# Shaping a nanobody against a Paenibacillus RNA pyrophosphohydrolase

Our target is RNA pyrophosphohydrolase from Paenibacillus: MEHSDKERQIIVTGGAIIRDQHNRILWQKRADSNDWGLPGGGMHAGETVEETMIREVKEETGLAVISSTLYAVYSGERLKYTYPGGDDVVFVMFIFDAVADLEDKIASDGKTLLFEDDDHESVTFVFYPIEEMNIEQINPAQRPLFEDLSQQDQQQGILRN

Our starting nanobody, numbered sequentially along its chain: DVQLVESGGGSVQAGGSLRLSCAASGKTSDILVMGWFRQAPGKEREGVAAGTVKYGRTYYADSVKGRFTVSLDNAENTVYLQMNSLKPEDTALYYCAAIVNYAGGVLKAEYYDYWGQGTQVTVSS

Computed backbone of the complex, before any changes:
């Protein structure tokens, strides 16, 4: 069987829902794409997906995760994504409810994450109430997750399609 | 609800050791962090040490690093504070505390949901 440009690479990711004391969720705003998403990223060989989430949160936000539970796993047609370079992928997204150590990490505005060591690769992290966000601002791959969080659906199982 | 009961306080000469214990009961499965605080006469309550239940991370005030060790025994629902090389300035009422709803720093008293009654530690010259 020959390789085809139509075959999608499967990428397993670990991401985190991190809340502050006001029940706002930590969102990453990317300046280049002007969309929002949760902190997280791709799994490395040799990790569990929970370890992936912990590592990516630390790398991207500087926050240490002190506790977590699995919120949901997203897979299927809705998780297809095409990168700007034309690469087609499909995500299997493992999303955790995570508690992170926020001590001395919040700017004076009470909502923006301080991350001083990074040269600011055009990302900003902000605690935002989900009801003030618009789905069109959300990264397309994470829109199913955003819908579930916006409705606070308690009756769905762990597996989301 | 969570109930916390401290024990192990007492009097000791400078350079000595004590081990504090704190037994948790009630809805202990909700506990995210267990911590130790202390308050000397005329001073504000200050964080001493804390441990996270799930991942076992430990945190210490600078004044006790290298001398105190916090540990958790999940089978006993108990947190310990091993205090070595005690100094007169360690004299205080020591409190056990727990976080079930994390909202801030693990050594900041204002973020702890449940508190024990305290146990006195007195270190004499």
């Amino acid at each position: 069987m020959e390789h085809s440009d139509k075959e999608r690479q499967i990428i397993v990711t670990g991401g985190a829902i991190i809340r502050d004391q006001h029940n706002r969720i930590l969102w990453q705003k990317r300046a280049d794409s002007n969309d929002w998403g949760l902190p997280g990223g791709g799994m490395h060989a040799g990790e569990t997906v929970e370890e992936t989430m912990i590592r990516e949160v630390k790398e991207e936000t500087g926050l240490a995760v002190i506790s977590s539970t699995l919120y949901a796993v997203y897979s299927g047609e809705r998780l297809k994504y095409t990168y700007p370079g034309g690469d087609d992928v499909v995500f299997v997204m493992f999303i955790f409810d995570a508690v992170a150590d926020l001590e001395d990490k919040i700017a004076s505005d009470g909502k923006t994450l301080l991350f001083e060591d990074d040269d600011h690769e055009s990302v900003t992290f902000v605690f935002y109430p989900i009801e003030e966000m618009n789905i069109e601002q959300i990264n397309p791959a994470q829109r199913p997750l955003f819908e579930d969080l916006s409705q606070q659906d308690q009756q769905q199982g762990i597996l989301r399609n | 609800d969570v109930q916390l009961v401290e024990s192990g306080g007492g009097s000791v000469q400078a350079g000595g050791s004590l081990r504090l214990s704190c037994a948790a009961s009630g809805k202990t499965s909700d506990i995210l962090v267990m911590g130790w605080f202390r308050q000397a006469p005329g001073k504000e309550r200050e964080g001493v040490a804390a441990g996270t239940v799930k991942y076992g991370r430990t945190y210490y005030a600078d004044s006790v690093k290298g001398r105190f060790t916090v540990s958790l025994d999940n089978a006993e629902n108990t947190v310990y504070l091993q205090m070595n090389s005690l100094k007169p300035e360690d004299t205080a009422l020591y409190y056990c505390a727990a976080i079930v709803n994390y909202a801030g720093g693990v050594l900041k008293a204002e973020y702890y949901d449940y508190w024990g009654q305290g146990t006195q530690v007195t270190v004499s010259s």

Every structure and binding effect we discuss is computed rather than measured.

## CDR3 and the target surface around Val99

We begin in the nanobody's CDR3, changing tyrosine 102 to proline. This candidate ranks far lower than the starting design. The tyrosine lies against the target's Ile66, Val99, Ala100 and Asp101, and hydrogen-bonds to Asp101 and the backbone of Leu102. With proline, the model finds no convincing placement for the nanobody. Proline removes the aromatic ring and restricts the backbone, and either could be responsible.

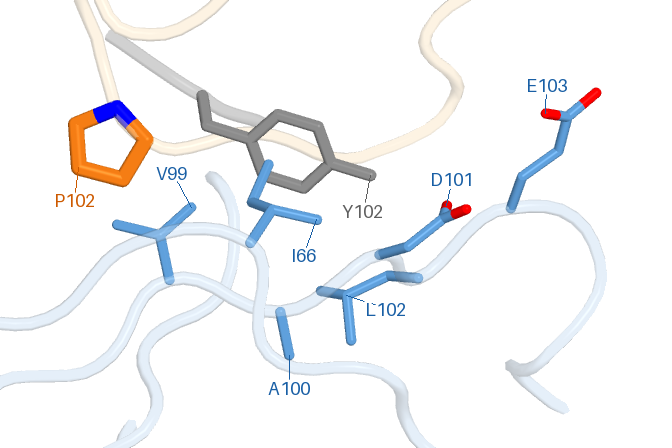
Tyrosine 102 to proline, overlaid on the earlier pose near Ile66, Val99 and Asp101, with the old side chain gray, the new one orange and target residues blue. Dashes in these pictures mark polar contacts in a single prediction; the text counts only contacts that most of the models share.

Now we change tyrosine 102 to phenylalanine, and the nanobody is predicted to bind more tightly. Losing the hydroxyl costs the hydrogen bonds, but the ring finds a different seat against the target's Asp20, Gln21 and Leu102. Perhaps a purely nonpolar ring settles better there than tyrosine does in the old arrangement. This candidate becomes the parent sequence, the best design so far and the one we build on.

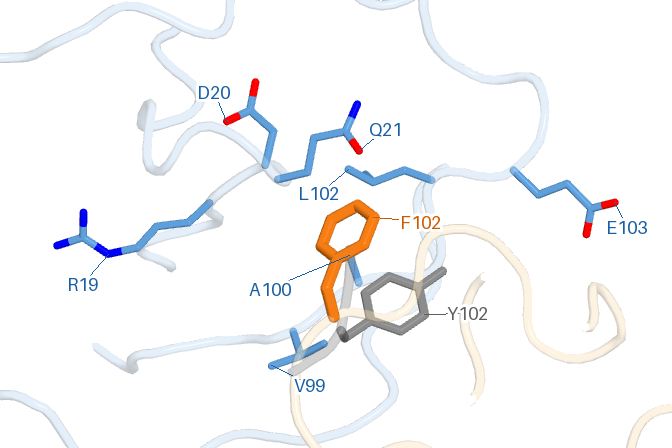
Tyrosine 102 to phenylalanine, with the target's Asp20, Gln21 and Leu102.

## CDR2 and the patch between Glu50 and Ser68

Moving to CDR2, we change tyrosine 55 to methionine, which is predicted to impair binding severely. The tyrosine spans the target's helix residues Glu50 and Ile54 and the neighboring Val65, Ile66 and Ser67, while hydrogen-bonding to Glu50 and Ser68. Methionine leaves the complex without a reliable pose. It is hydrophobic, but a flexible chain is probably a poor substitute for a broad, rigid ring.

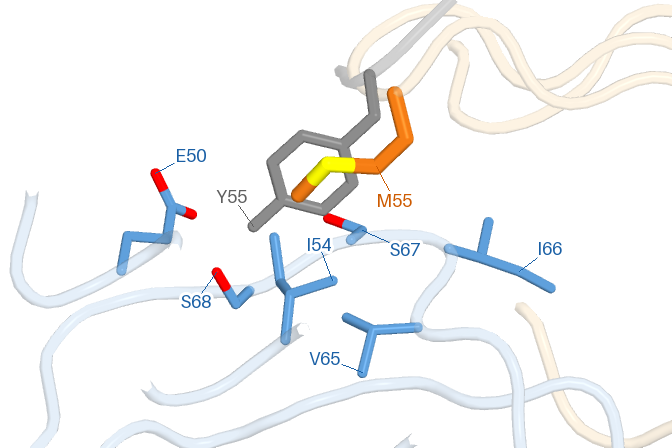
Tyrosine 55 to methionine, with the target's Glu50, Ile54, Ile66 and Ser68.

The next candidate combines tyrosine 55 to asparagine, phenylalanine 102 to valine and glycine 104 to arginine. By the model, it is much less likely to bind. Both rings give way to smaller side chains, and arginine adds bulk where the nanobody's Gly104 makes a backbone hydrogen bond with the target's Glu103. No dependable pose emerges, and we cannot divide the blame among the replacements.

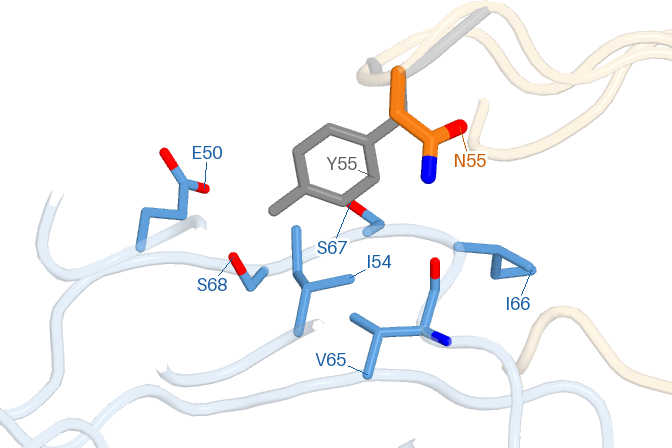
Tyrosine 55 to asparagine, overlaid on the earlier pose beside the target's Glu50, Ile54 and Ile66.

What about tyrosine 55 to lysine? It ranks far below the parent sequence. In principle, lysine could pair with the target's Glu50, but the model cannot settle on a complex. The nanobody's Lys54 already forms a salt bridge with that glutamate, and another charge presumably cannot make up for the ring's packing against Ile54, Val65 and Ile66.

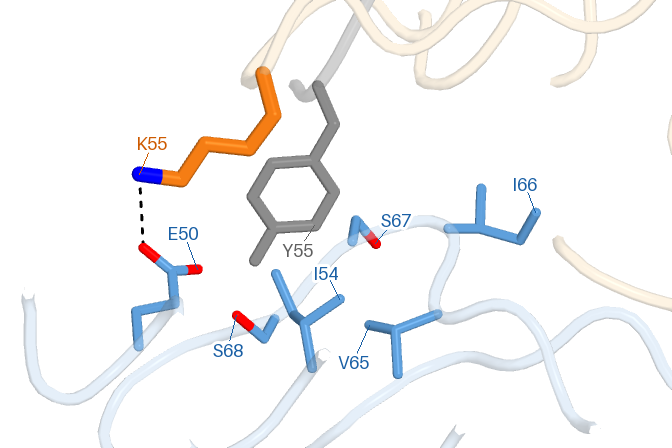
Tyrosine 55 to lysine, with the target's Glu50, Ile54, Val65 and Ile66.

## CDR1 and the neighboring loops

Here we change leucine 32 to lysine, phenylalanine 102 to leucine and glycine 104 to tyrosine. The candidate is predicted to bind much more weakly. In the parent sequence, Leu32 of CDR1 rests on the target's Val99, a nonpolar partner with little to offer a charge. CDR3 also loses its ring beside Asp20 and Gln21 and gains a bulky residue at the backbone contact with Glu103. Any of these could explain why the pose becomes uncertain.

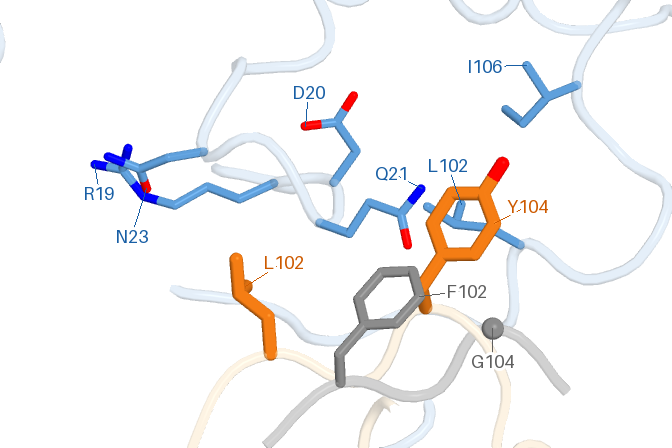
Glycine 104 to tyrosine and phenylalanine 102 to leucine, with the target's Asp20, Gln21 and Leu102.

We then pair valine 33 to phenylalanine with tyrosine 55 to asparagine, and the ranking drops sharply. The nanobody's Val33 only grazes the target's Ile66, and enlarging it alongside the CDR2 change yields no trustworthy pose. Given the methionine and lysine results, losing the ring at 55 may be enough to explain this, so we learn little about position 33.

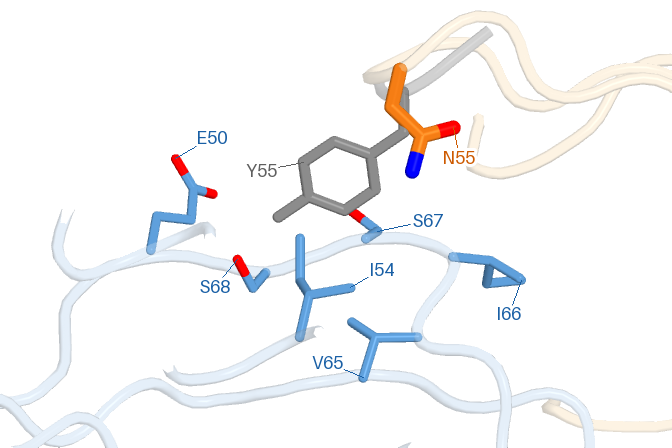
Tyrosine 55 to asparagine, overlaid on the earlier pose near the target's Glu50, Val65 and Ser68.

Leucine 32 to lysine, together with glycine 105 to alanine, makes the nanobody far less likely to bind, by the model. Again a charge replaces the leucine on the target's Val99, while the nanobody's Gly105, which just brushes Asp101 and Glu103, gains a methyl group. The model offers no firm placement. Lysine is a plausible suspect, but we have not seen it alone.

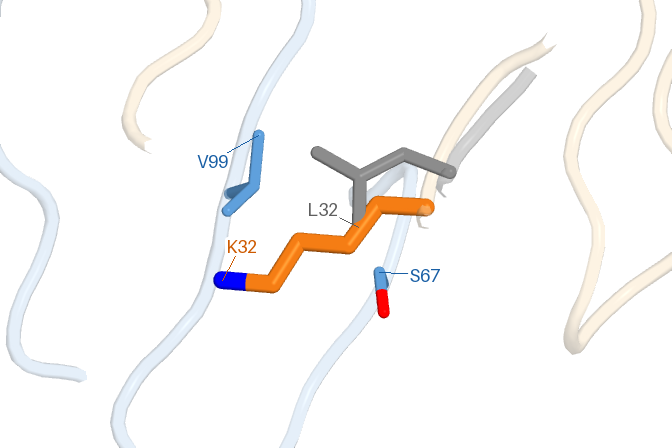
Leucine 32 to lysine, with the target's Ser67 and Val99.

## The acidic residues Glu50, Asp101 and Glu103

Our next replacements are arginine 57 to serine in CDR2 and glycine 105 to lysine in CDR3. Together they are predicted to impair binding greatly. The arginine has only marginal contact with the target's Ile54 and Val65, and the lysine goes in near the acidic Asp101 and Glu103. Despite the complementary charges, no credible pose results, and the old contacts do not tell us why.

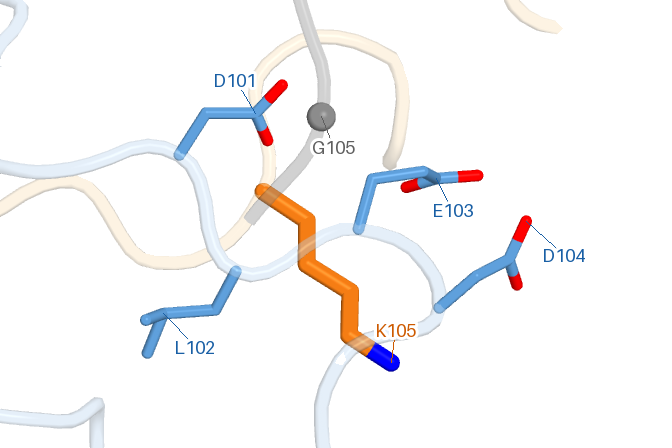
Glycine 105 to lysine, with the target's Asp101, Glu103 and Asp104.

Changing lysine 54 to arginine and lysine 108 to arginine leaves the ranking about the same. In CDR2, Arg54 keeps the salt bridge to the target's Glu50 but loses lysine's hydrogen bond to the Ser68 backbone. In CDR3, Arg108 lies against Glu103 and forms a salt bridge, just as lysine does. Preserving the charge pairs probably accounts for the even result, and we keep the parent sequence.

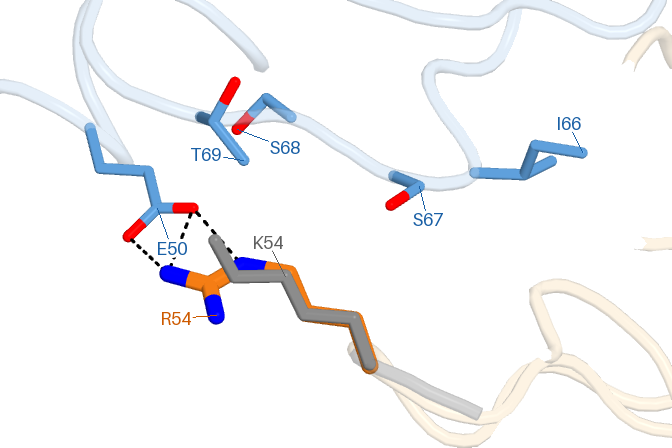
Lysine 54 to arginine, with the target's Glu50 and Ser68.

With glycine 105 to threonine alone, the nanobody is predicted to bind far more weakly. The glycine's light contact with the target's Asp101 and Glu103 seems too little to explain the loss of a well-defined pose. Threonine branches right next to the backbone, however, and may disturb the shape this loop needs.

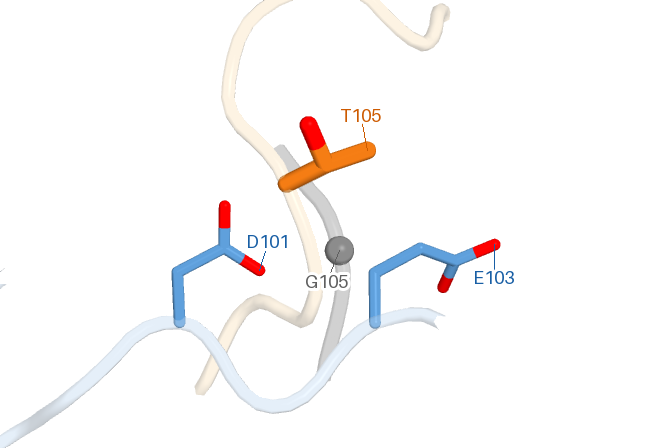
Glycine 105 to threonine, with the target's Asp101 and Glu103.

## The loops along Gln21, Ile66 and Leu102

We return to phenylalanine 102 to leucine, this time by itself. It ranks much lower. The ring's contacts with the target's Asp20, Gln21 and Leu102 give way to an unresolved pose. Since leucine is also hydrophobic, and tyrosine supports a defined complex here, we infer that this position needs the reach and flat face of an aromatic ring.

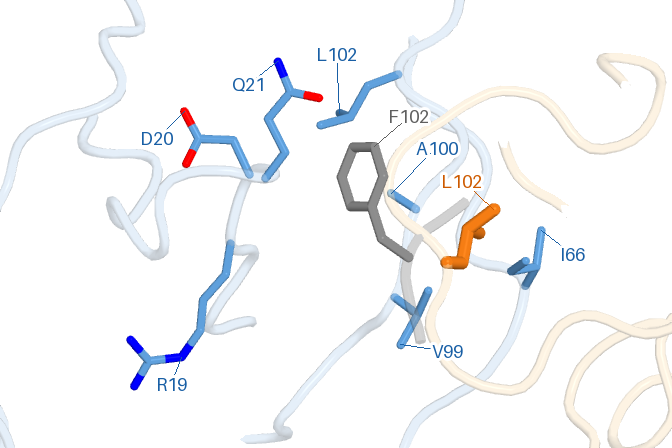
Phenylalanine 102 to leucine, with the target's Asp20, Gln21 and Leu102.

Next come glycine 105 to isoleucine and valine 106 to isoleucine, a pair predicted to impair binding heavily. Both original residues skim the target's Asp101 and Glu103, and the valine also skims Ile66. The enlarged version has no reliable placement. Isoleucine branches near the backbone as threonine does, so position 105 may suffer the same problem, although we cannot exclude a contribution from 106.

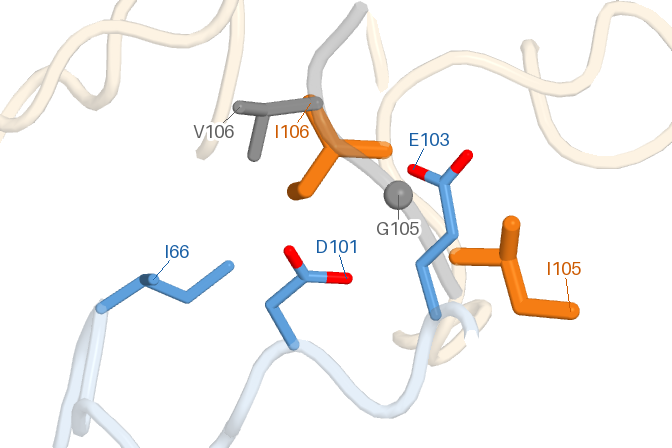
Valine 106 to isoleucine and glycine 105 to isoleucine, with the target's Ile66, Asp101 and Glu103.

We now combine leucine 32 to phenylalanine, tyrosine 59 to glutamate and valine 106 to isoleucine. The model rates this candidate much less likely to bind. Phenylalanine might crowd the target's Val99. Tyr59, in CDR2, lightly touches Ile66 and Asp101, so glutamate there could be repelled by the aspartate. Position 106 also grows beside those residues. Without a dependable pose, these remain possibilities.

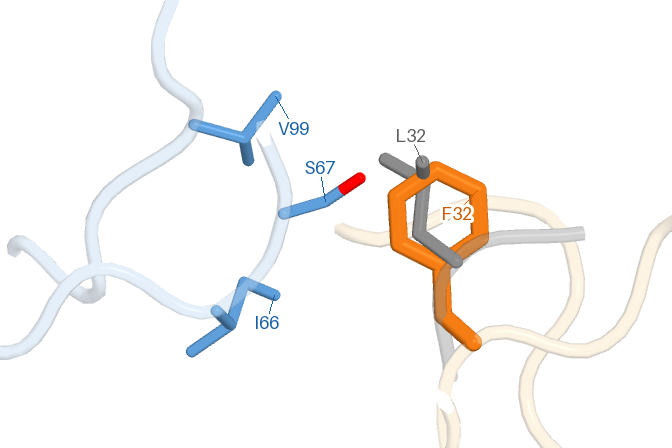
Leucine 32 to phenylalanine, with the target's Ile66, Ser67 and Val99.

Another candidate carries leucine 32 to isoleucine, tyrosine 55 to phenylalanine and glycine 105 to tyrosine. It is predicted to bind much more tightly, and becomes the parent sequence. Phe55 gives up the hydrogen bonds to the target's Glu50 and Ser68 but keeps all of tyrosine's packing partners, which suggests that the ring is what matters there. Tyr105 now lies against the target's Leu102 and Glu103, while Ile32 leaves Val99 and only grazes Ser67.

The interface also adjusts elsewhere. The nanobody's Arg57 gains contact with Ile66, and its Tyr111 with Gln21. Meanwhile, its Gly104 loses the backbone bond to Glu103, and its Lys108 loses both packing and salt bridge with that glutamate. Position 105 evidently can hold a large residue in this setting, perhaps because a ring reaches a useful surface. Still, the gain belongs to the three replacements together.

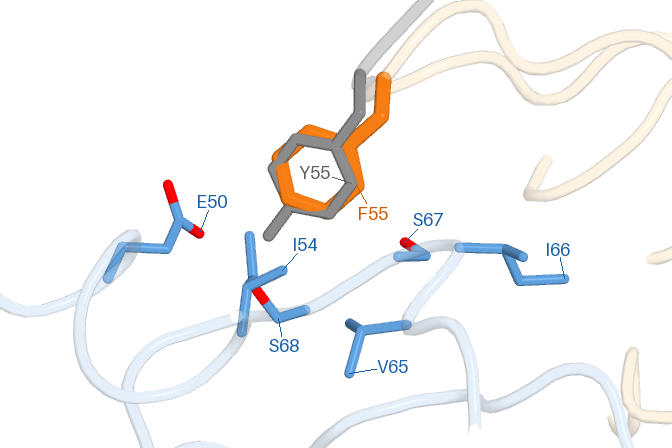
Tyrosine 55 to phenylalanine, with the target's Glu50, Ile54, Val65, Ile66 and Ser67.

From this parent sequence, we change tyrosine 59 to proline, phenylalanine 102 to serine and alanine 103 to lysine. The candidate ranks far lower. Serine removes the ring from the target's Asp20 and Gln21, and proline may distort CDR2. Lysine adds a long, charged chain where alanine just reaches Ile66, Val99 and Ala100. The pose is no longer clear, which fits the earlier losses at 102 without isolating a cause.

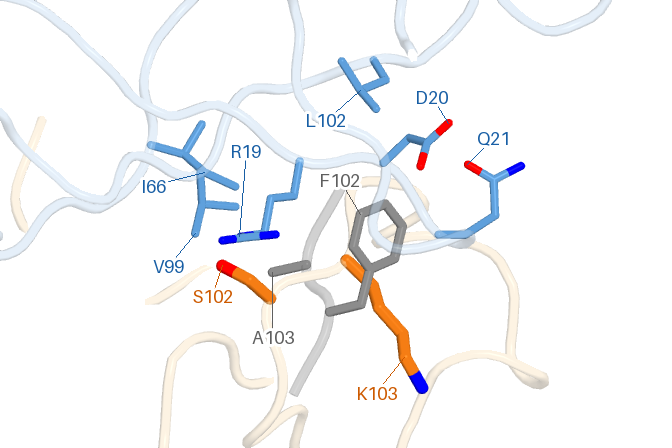
Phenylalanine 102 to serine and alanine 103 to lysine, overlaid on the earlier pose near the target's Asp20, Gln21, Ile66 and Val99.

Arginine 57 to serine, paired with lysine 108 to arginine, is predicted to improve binding, and we carry both forward. Serine makes no lasting target contact, giving up arginine's hydrogen bond to the Val65 backbone and its packing on Ile66. Arg108 restores the salt bridge to Glu103, which lysine scarcely reaches in the parent sequence. That bridge plausibly helps, but neither replacement is tested alone, and each appears earlier in a different pair with no gain. Context seems to matter.

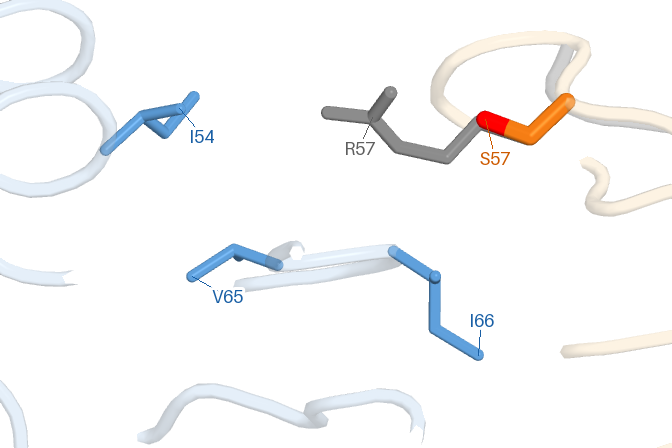
Arginine 57 to serine, with the target's Ile54, Val65 and Ile66.

## The whole interface

That last candidate is our best overall. It ranks far higher than the start and has a confidently predicted interface. It carries leucine 32 to isoleucine, tyrosine 55 to phenylalanine, arginine 57 to serine, tyrosine 102 to phenylalanine, glycine 105 to tyrosine and lysine 108 to arginine.

Here is its sequence: DVQLVESGGGSVQAGGSLRLSCAASGKTSDIIVMGWFRQAPGKEREGVAAGTVKFGSTYYADSVKGRFTVSLDNAENTVYLQMNSLKPEDTALYYCAAIVNFAGYVLRAEYYDYWGQGTQVTVSS

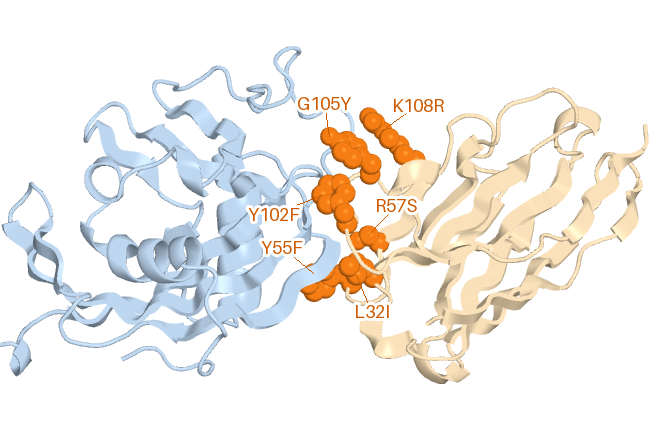
The final complex, with the target pale blue, the nanobody pale orange and side chains that differ from the start as orange spheres.

So what does this target want from a binder? The predictions favor aromatic rings at nanobody positions 55 and 102. Phe55 covers the target patch formed by Glu50, Ile54, Val65, Ile66 and Ser67, and Phe102 rests on Asp20 and Gln21. Neither needs a hydroxyl. The best design adds Tyr105 against the target's Leu102 and Glu103, with support from Thr52 on Ile66, Tyr111 on Gln21 and a backbone hydrogen bond from Gly104 to Leu102.

The predictions also favor keeping positive side chains at 54 and 108, paired with the target's Glu50 and Glu103. They argue against nonaromatic residues at 55 or 102, even hydrophobic ones, and against threonine at 105. More tentatively, since the evidence comes from combined replacements, they favor keeping a branched nonpolar residue at 32 and glycine at 104, and avoiding alanine, isoleucine or lysine at 105.